The target was BrxF, a P-loop-containing protein of the BREX-3 system from Clostridia.

Target sequence: MGRIIQYRLLQSENQTGLMRPVVYCDEKYCESLQQVSLNEKMAALLIKIKPERRTMRLERCFQEVLTNIPENSCIRDFDVLFNPAYKIDVLQLLTVANRSKSFSVLWPGTVADGKLVYAEDGYADYKEYDVEQYDITCVV

Starting minibinder sequence: MTKEEAIKVLEELKKEGKILAFAVDDNGNAQLILRVKDSGLPPVKSKMIPNAFDLTPEELKETVEKLR

Backbone model:
Amino acid sequence: MGRIIQYRLLQSENQTGLMRPVVYCDEKYCESLQQVSLNEKMAALLIKIKPERRTMRLERCFQEVLTNIPENSCIRDFDVLFNPAYKIDVLQLLTVANRSKSFSVLWPGTVADGKLVYAEDGYADYKEYDVEQYDITCVV
Amino acid sequence: MTKEEAIKVLEELKKEGKILAFAVDDNGNAQLILRVKDSGLPPVKSKMIPNAFDLTPEELKETVEKLR
Repeated sequence: MGRIIQYRLLQSENQTGLMRPVVYCDEKYCESLQQVSLNEKMAALLIKIKPERRTMRLERCFQEVLTNIPENSCIRDFDVLFNPAYKIDVLQLLTVANRSKSFSVLWPGTVADGKLVYAEDGYADYKEYDVEQYDITCVV
Repeated sequence: MTKEEAIKVLEELKKEGKILAFAVDDNGNAQLILRVKDSGLPPVKSKMIPNAFDLTPEELKETVEKLR
């Protein structure tokens, strides 16, 4: 079960008892971490792929990026995954990936009413994720 | 323009929030990640600009603006 906790309480929690990945909802909480922009890494991989194949290769590029980042990085800026054409549960993808690679996450959207939110209502990429439905620790 | 000049232009556009990320190769290709806010289009796009080195800085900025 996912939890939402305040940042000031994170240091008092038993770190081995937190559900992973830890998902930060404010950049100031990640300032001391090694941050990796996934959009930037994705661009570097996509430029090597024939233009007509880039959209279909997007998820493969994402998996390659995760494989090659340093352990315990804070991944950020993964807007490329929220394209509705891919029909990806982004939080599920991250939780599954975290089973084999240690990383934390800086959420590229907002948090409201127990949910992680990407984009704004009325946009085609708008998504809500009920935090309790995922094995994550969401930090506000 | 040179590769270095193209990178500088794209870094400024990224700083201004007009693109999310980019890569530039030695052949003049620029791969962009950008978010389009028009509700009739996919909101996040991966787009390539071939021959970016053949453009002026102003022409590169205009090309990016047409993709947004």

All structures and outcomes below were computed, so statements about binding reflect the quality of a predicted interface and were not tested experimentally.

Ala23Pro was predicted to be severely damaging. Ala23, in the binder's first strand, had packed against the target's helical residues Ala43 and Ile47, and the mutant could not be placed on the target with confidence. Proline lacks an amide hydrogen and restricts the backbone, so it probably distorted the strand.

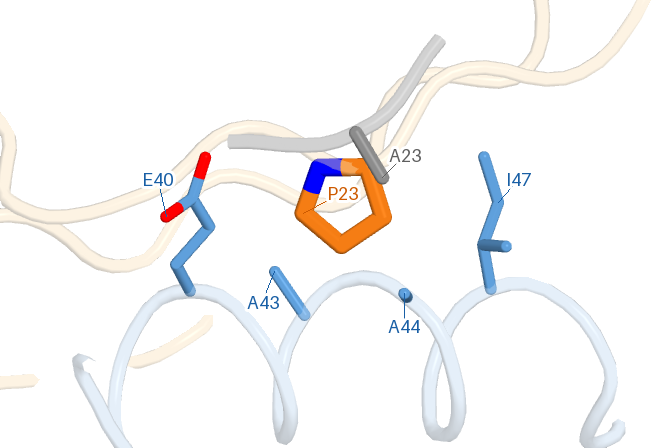
Ala23Pro laid onto the earlier pose near target Ala43, Ala44 and Ile47, with the old side chain gray, the new one orange and target residues blue. Each close-up shows one of several predicted models, with close polar atoms joined by dashes; the description keeps to bonds found in a majority of the models.

Gln31Trp made the binder far less likely to bind, by the model. In the second strand, Gln31 had rested against target Ala43, Leu46 and Ile47 and hydrogen bonded to target Arg54. No reliable complex emerged with tryptophan, whose rigid ring may have been too large for the site and could not accept that bond as an amide does.

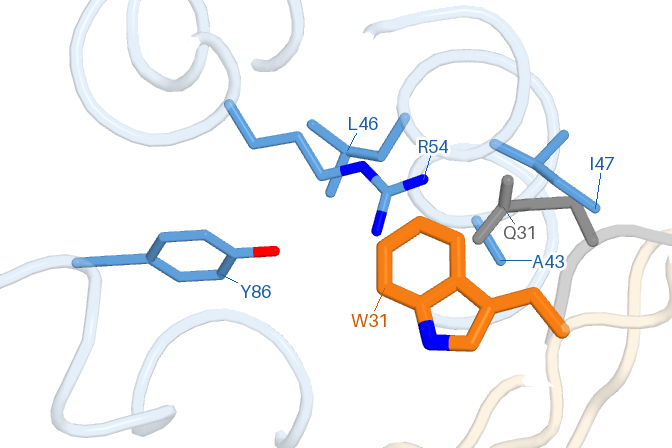
Gln31Trp with target Ala43, Leu46, Ile47 and Arg54.

Asp25Ile + Lys37Asp + Pro43Asn + Val44Phe was predicted to be highly damaging. Asp25 had contacted target Ile47, while Lys37 only grazed target Tyr123. In the third strand, Pro43 had lain against target Pro84, Ala124 and Asp125, and Val44 against target Asp79, with a backbone hydrogen bond to target Asn83. The mutant had no dependable pose, and no single change could be blamed.

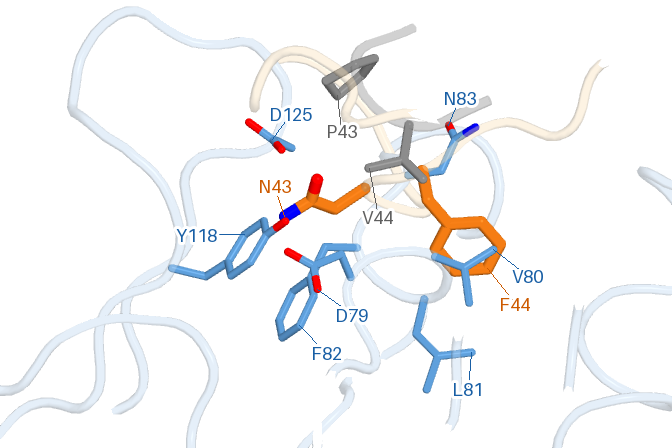
Val44Phe and Pro43Asn laid onto the earlier pose near target Asp79, Asn83 and Asp125.

Gln31Asn was predicted to be advantageous and became the incumbent. The shorter amide kept the contact with target Ile47 and the bond to target Arg54, and added a hydrogen bond to the backbone of target Ala43. Its reach apparently suited both polar partners. Elsewhere, binder Arg35 gained a bond to target Tyr118, Ala23 shifted from target Ile47 to Ala44, and the backbone of Val44 exchanged target Asn83 for Asp125.

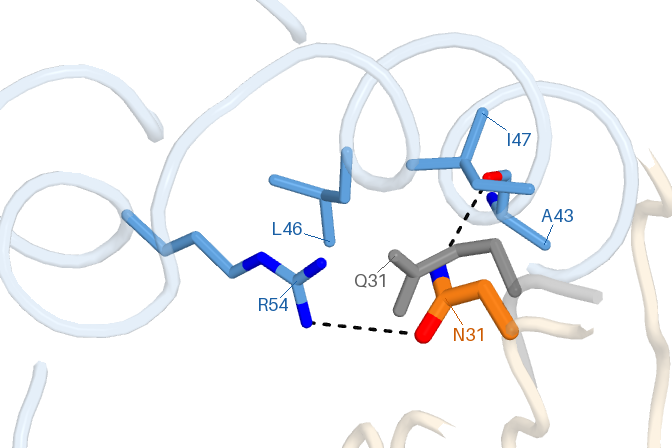
Gln31Asn with target Ala43, Ile47 and Arg54.

Asn31Lys left the new incumbent much less likely to bind, by the model, and gave no trustworthy pose. Lysine cannot accept a hydrogen bond from target Arg54, and its long, positive side chain would be expected to repel that residue.

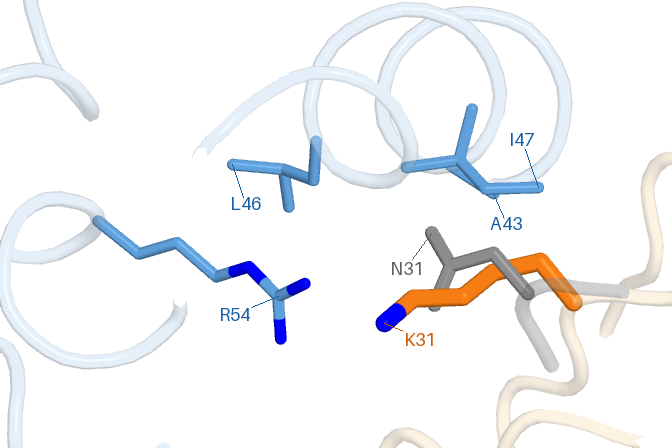
Asn31Lys with target Ala43, Ile47 and Arg54.

Ser46Asp was predicted to be damaging. Ser46, in the binder's third strand, had hydrogen bonded to target Arg54, and aspartate formed a salt bridge with it instead. The binder also adopted a different pose, so an attractive local charge pair did not amount to a better interface overall.

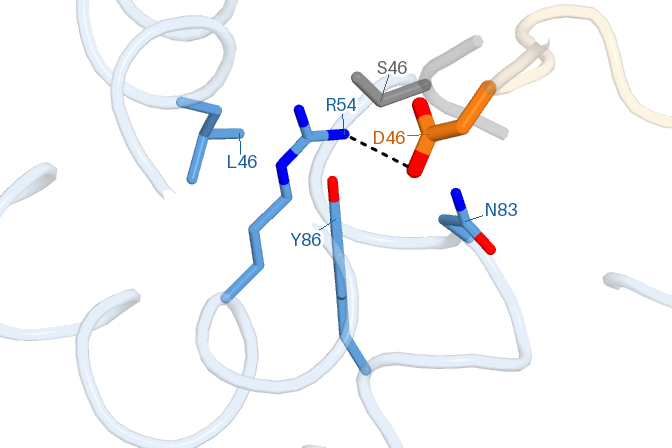
Ser46Asp with target Arg54 and Tyr86.

With Pro43Leu, the binder was far more likely to bind, by the model, and this mutant became the incumbent. Leucine packed against target Ala124 and Asp125, as proline had, but the neighboring binder Pro42 gained a backbone-to-backbone hydrogen bond with target Ala124. Removing the second of two consecutive prolines may have let the third strand settle against this target loop.

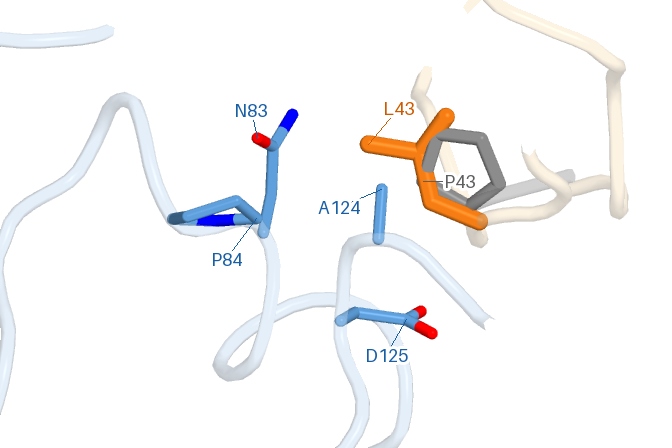
Pro43Leu with target Pro84, Ala124 and Asp125.

Ser46Asp, repeated on the Leu43 incumbent, was predicted to be strongly damaging. Aspartate replaced the serine's hydrogen bond to target Arg54 with a salt bridge and also bonded to target Tyr86. The pose again changed, and these favorable-looking contacts did not explain the decline.

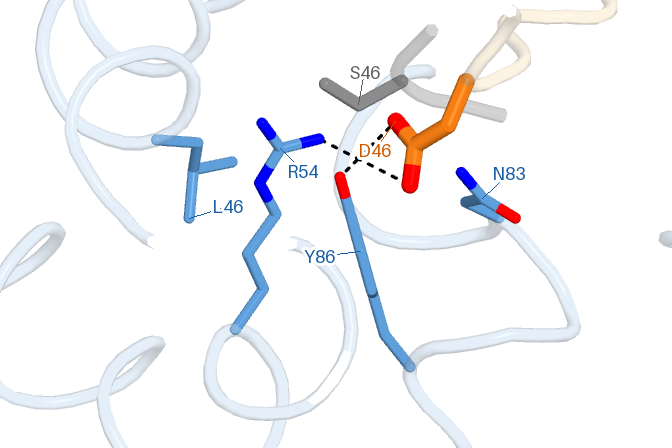
Ser46Asp in the Leu43 background, with target Arg54 and Tyr86.

Ala21Arg + Ala23Pro + Arg35Val + Lys45Thr was much less likely to bind, by the model. The two first-strand alanines had covered target Asn39, Glu40, Ala43 and Ala44, while Arg35 had engaged target Tyr118, Tyr123 and Asp125. In a rearranged complex, Arg21 took over the bonds to target Tyr118 and Asp125, Pro23 and Val35 made no lasting contact, and Thr45 met target Glu40. Ala23Pro had been harmful alone, but its share here was not isolated.

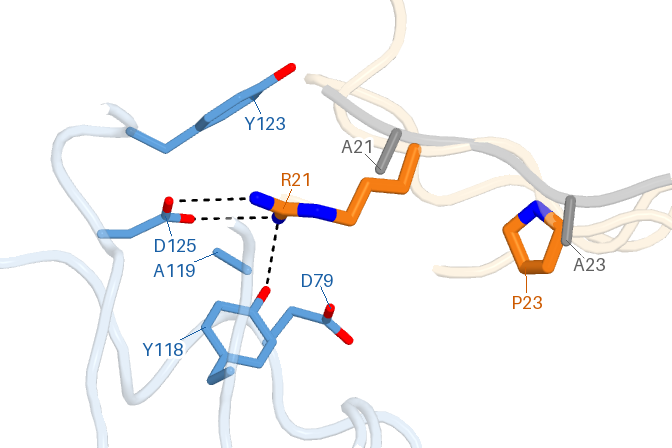
Ala21Arg and Ala23Pro near target Tyr118, Ala119 and Asp125, with the old binder laid onto the new pose.

Ile33Trp was predicted to be very damaging. Ile33, in the second strand, had fitted against target Asn39, Ala43 and Val80, whereas tryptophan gave up Asn39 and reached target Leu46. Binder Asn31 lost its bond to the target Ala43 backbone, and Asn29 lost contact with target Ile47. The larger ring probably displaced its neighbors from their positions on the helix.

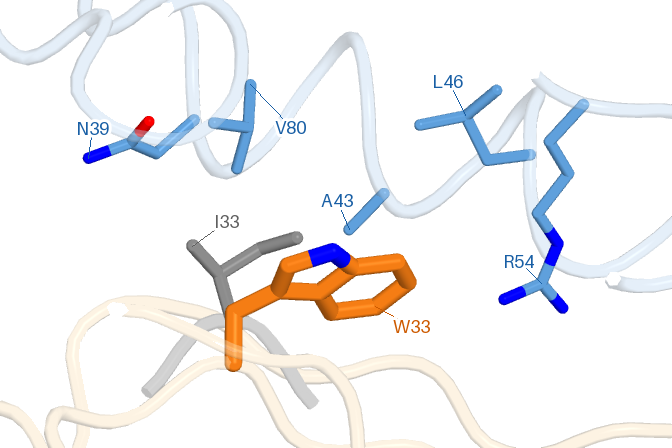
Ile33Trp with target Asn39, Ala43, Leu46 and Val80.

Leu41Ile was predicted to be tolerated, and the incumbent was retained. This third-strand position kept its packing against target Ala124 and extended it to target Tyr123. Either aliphatic side chain seemed adequate beside the loop.

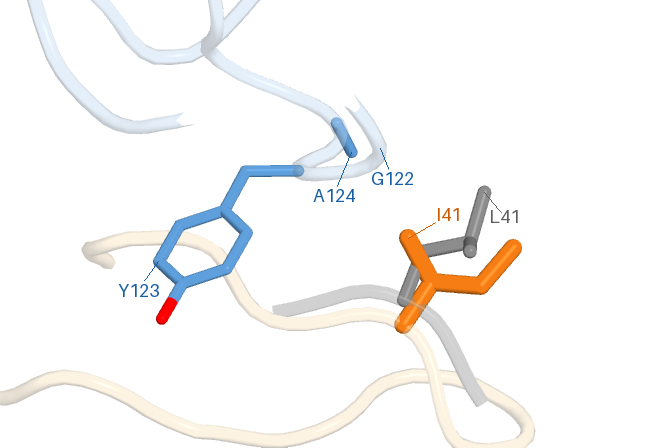
Leu41Ile with target Tyr123 and Ala124.

Met48Tyr was about as likely to bind as the incumbent, by the model, and was not carried forward. Tyrosine preserved the third strand's contact with target Ile47 and also lay against target Arg54. However, binder Ser46 lost its bond to that arginine and Asn29 left target Ile47, so gains and losses may have canceled.

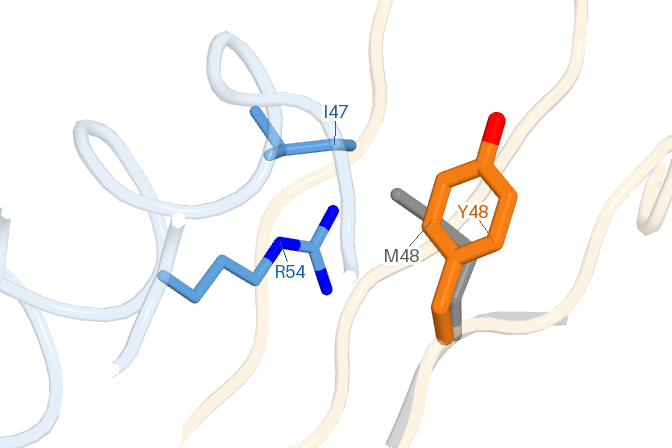
Met48Tyr with target Ile47 and Arg54.

Phe22Tyr + Lys45Arg + Ser46Glu + Met48Leu was predicted to be damaging. In an altered pose, Arg45 formed a salt bridge with target Asp125, and Glu46 formed one with target Arg54 while hydrogen bonding to target Tyr86. Position 22 remained peripheral, and Leu48 lost the methionine's contact with target Ile47. The new charge pairs did not yield a net gain, although the responsible change was unclear.

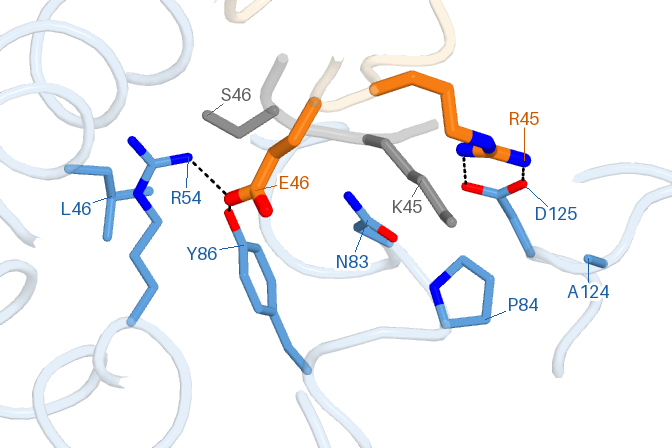
Ser46Glu and Lys45Arg with target Arg54, Tyr86 and Asp125.

Ala21Arg + Asn31Tyr + Arg35Met + Pro42Ile was far less likely to bind, by the model, and no confident complex was obtained. The mutant put large side chains at two binder positions facing the target helix and removed the charge that paired with target Asp125. It also replaced the proline that lay against target Tyr123. Any of these could have contributed.

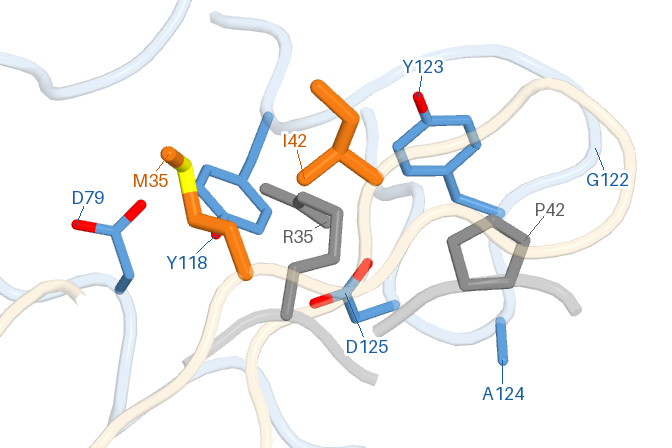
Pro42Ile and Arg35Met laid onto the earlier pose near target Tyr118, Tyr123, Ala124 and Asp125.

Leu20Lys + Leu41Ile + Ser46Asp + Asn51Asp was predicted to be advantageous and became the incumbent. Lys20, in the first strand, kept the leucine's packing against target Asp79 and added a salt bridge. Asp46 nestled against target Leu46, Val80 and Tyr86, paired with target Arg54 and hydrogen bonded to target Asn83 and Tyr86. Ile41 again reached target Tyr123, binder Val44 gained packing against target Phe82 and Asp125, and loop position 51 still had no stable contact.

Ser46Asp alone had twice been unfavorable, so its effect appeared to depend on the accompanying changes. Lys20 may have helped hold the pose, but the gain could be assigned only to the combination.

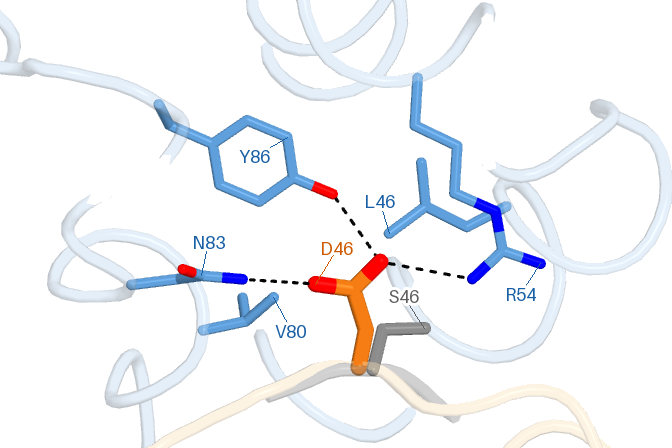
Ser46Asp with target Leu46, Arg54, Val80, Asn83 and Tyr86.

Leu43Glu was predicted to be tolerated and did not displace the incumbent. Glutamate packed against target Pro84, Ala124 and Asp125 just as leucine had, despite the nearby negative charge, and binder Asn29 regained contact with target Ile47. This suggested that the earlier gain at position 43 owed more to removing proline than to leucine's hydrophobicity.

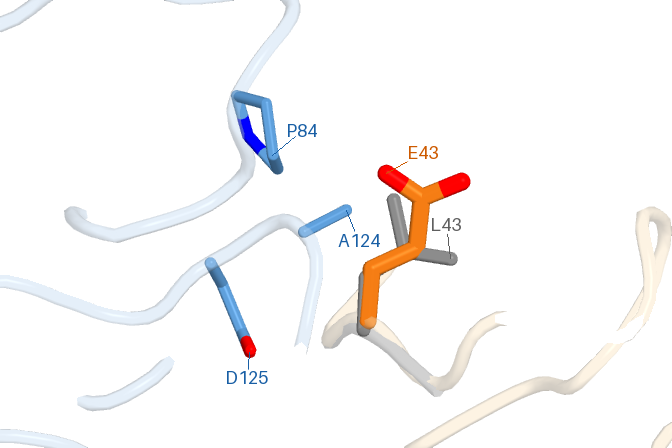
Leu43Glu with target Pro84, Ala124 and Asp125.

Asn29Ile + Arg35Trp + Leu43Asn + Asp46Leu was predicted to be severely damaging, and its placement on the target was unreliable. Asn29 had only brushed target Ile47, while Leu43 had lain against the target loops. Arg35 and Asp46 had formed salt bridges with target Asp125 and Arg54, respectively. Losing those charges was a plausible cause, though not a demonstrated one.

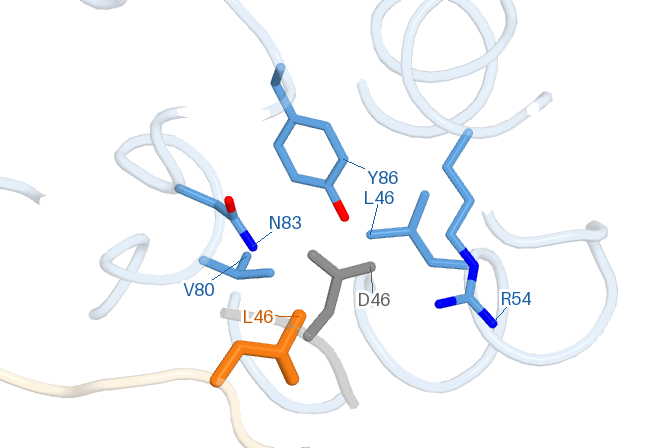
Asp46Leu with target Leu46, Arg54, Asn83 and Tyr86.

Lys20Leu + Pro42Lys + Val44Thr + Asp46Asn was much less likely to bind, by the model. Leu20 lost the salt bridge to target Asp79, Lys42 lost the backbone bond to target Ala124, and Asn46 retained only the bond to target Tyr86. Thr44 added hydrogen bonds to target Tyr118 and the Asp79 backbone but no longer packed against target Phe82. Binder Ile41 and Leu43 also lost contacts, suggesting a general loosening of the third strand.

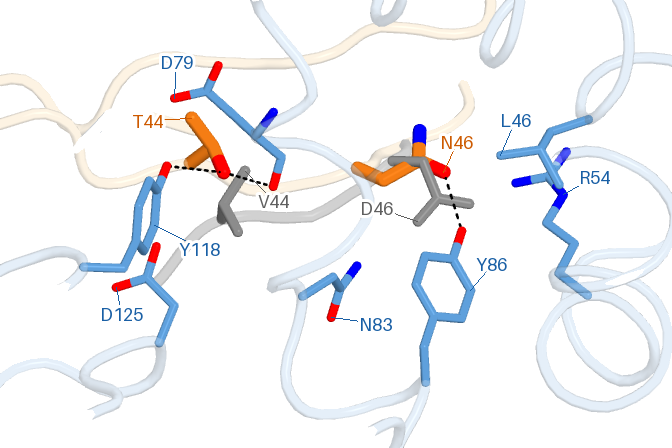
Val44Thr and Asp46Asn with target Arg54, Asp79, Tyr86 and Tyr118.

Asn31Glu + Ile33Thr + Arg35Ala + Asp46Trp was predicted to be highly damaging and produced no credible pose. The changes lengthened and charged the amide facing target Ala43, reduced the hydrophobic surface against target Val80, and removed the existing salt bridges to target Asp125 and Arg54. Their separate effects could not be resolved.

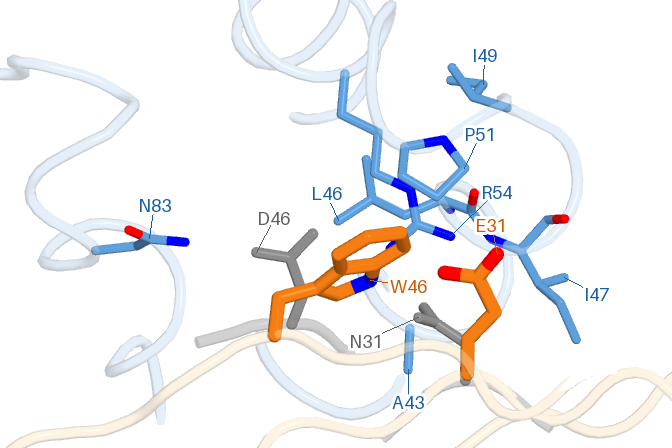
Asp46Trp and Asn31Glu laid onto the earlier pose near target Ala43, Leu46, Arg54 and Asn83.

The best design overall carried Leu20Lys + Gln31Asn + Leu41Ile + Pro43Leu + Ser46Asp + Asn51Asp. It had a confidently predicted interface and was far more likely to bind than the starting design, by the model.

Final sequence: MTKEEAIKVLEELKKEGKIKAFAVDDNGNANLILRVKDSGIPLVKDKMIPDAFDLTPEELKETVEKLR

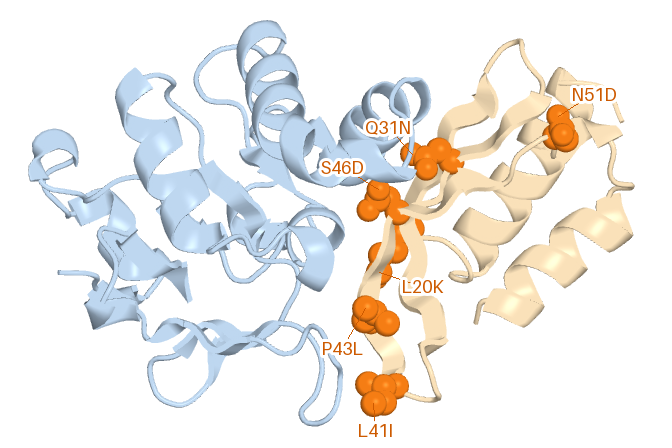
The whole final complex, with the target pale blue, the binder pale orange and side chains that differ from the start as orange spheres.

Against the target helix spanning Asn39 to Ile47, the predictions favored compact binder side chains: alanine at 21 and 23, isoleucine at 33, and asparagine at 31, where it linked the target Ala43 backbone to target Arg54. Proline at 23, tryptophan at 31 or 33, and lysine at 31 were each strongly disfavored.

Along the target's Tyr123 to Asp125 loop, the predictions favored a third strand able to form backbone hydrogen bonds through binder Pro42 and Val44, with leucine or glutamate rather than proline at 43. Position 41 accepted leucine or isoleucine, and position 48, beside target Ile47, accepted methionine or tyrosine.

The best modelled interface also paired binder Lys14, Lys20, Arg35 and Asp46 with target Glu40, Asp79, Asp125 and Arg54, respectively. None of these pairs was shown to be beneficial in isolation, and Asp46 was favored only in combination. The predictions therefore favored complementary charges that preserved the fit of the strands, and disfavored the mutants that gained salt bridges while shifting the pose.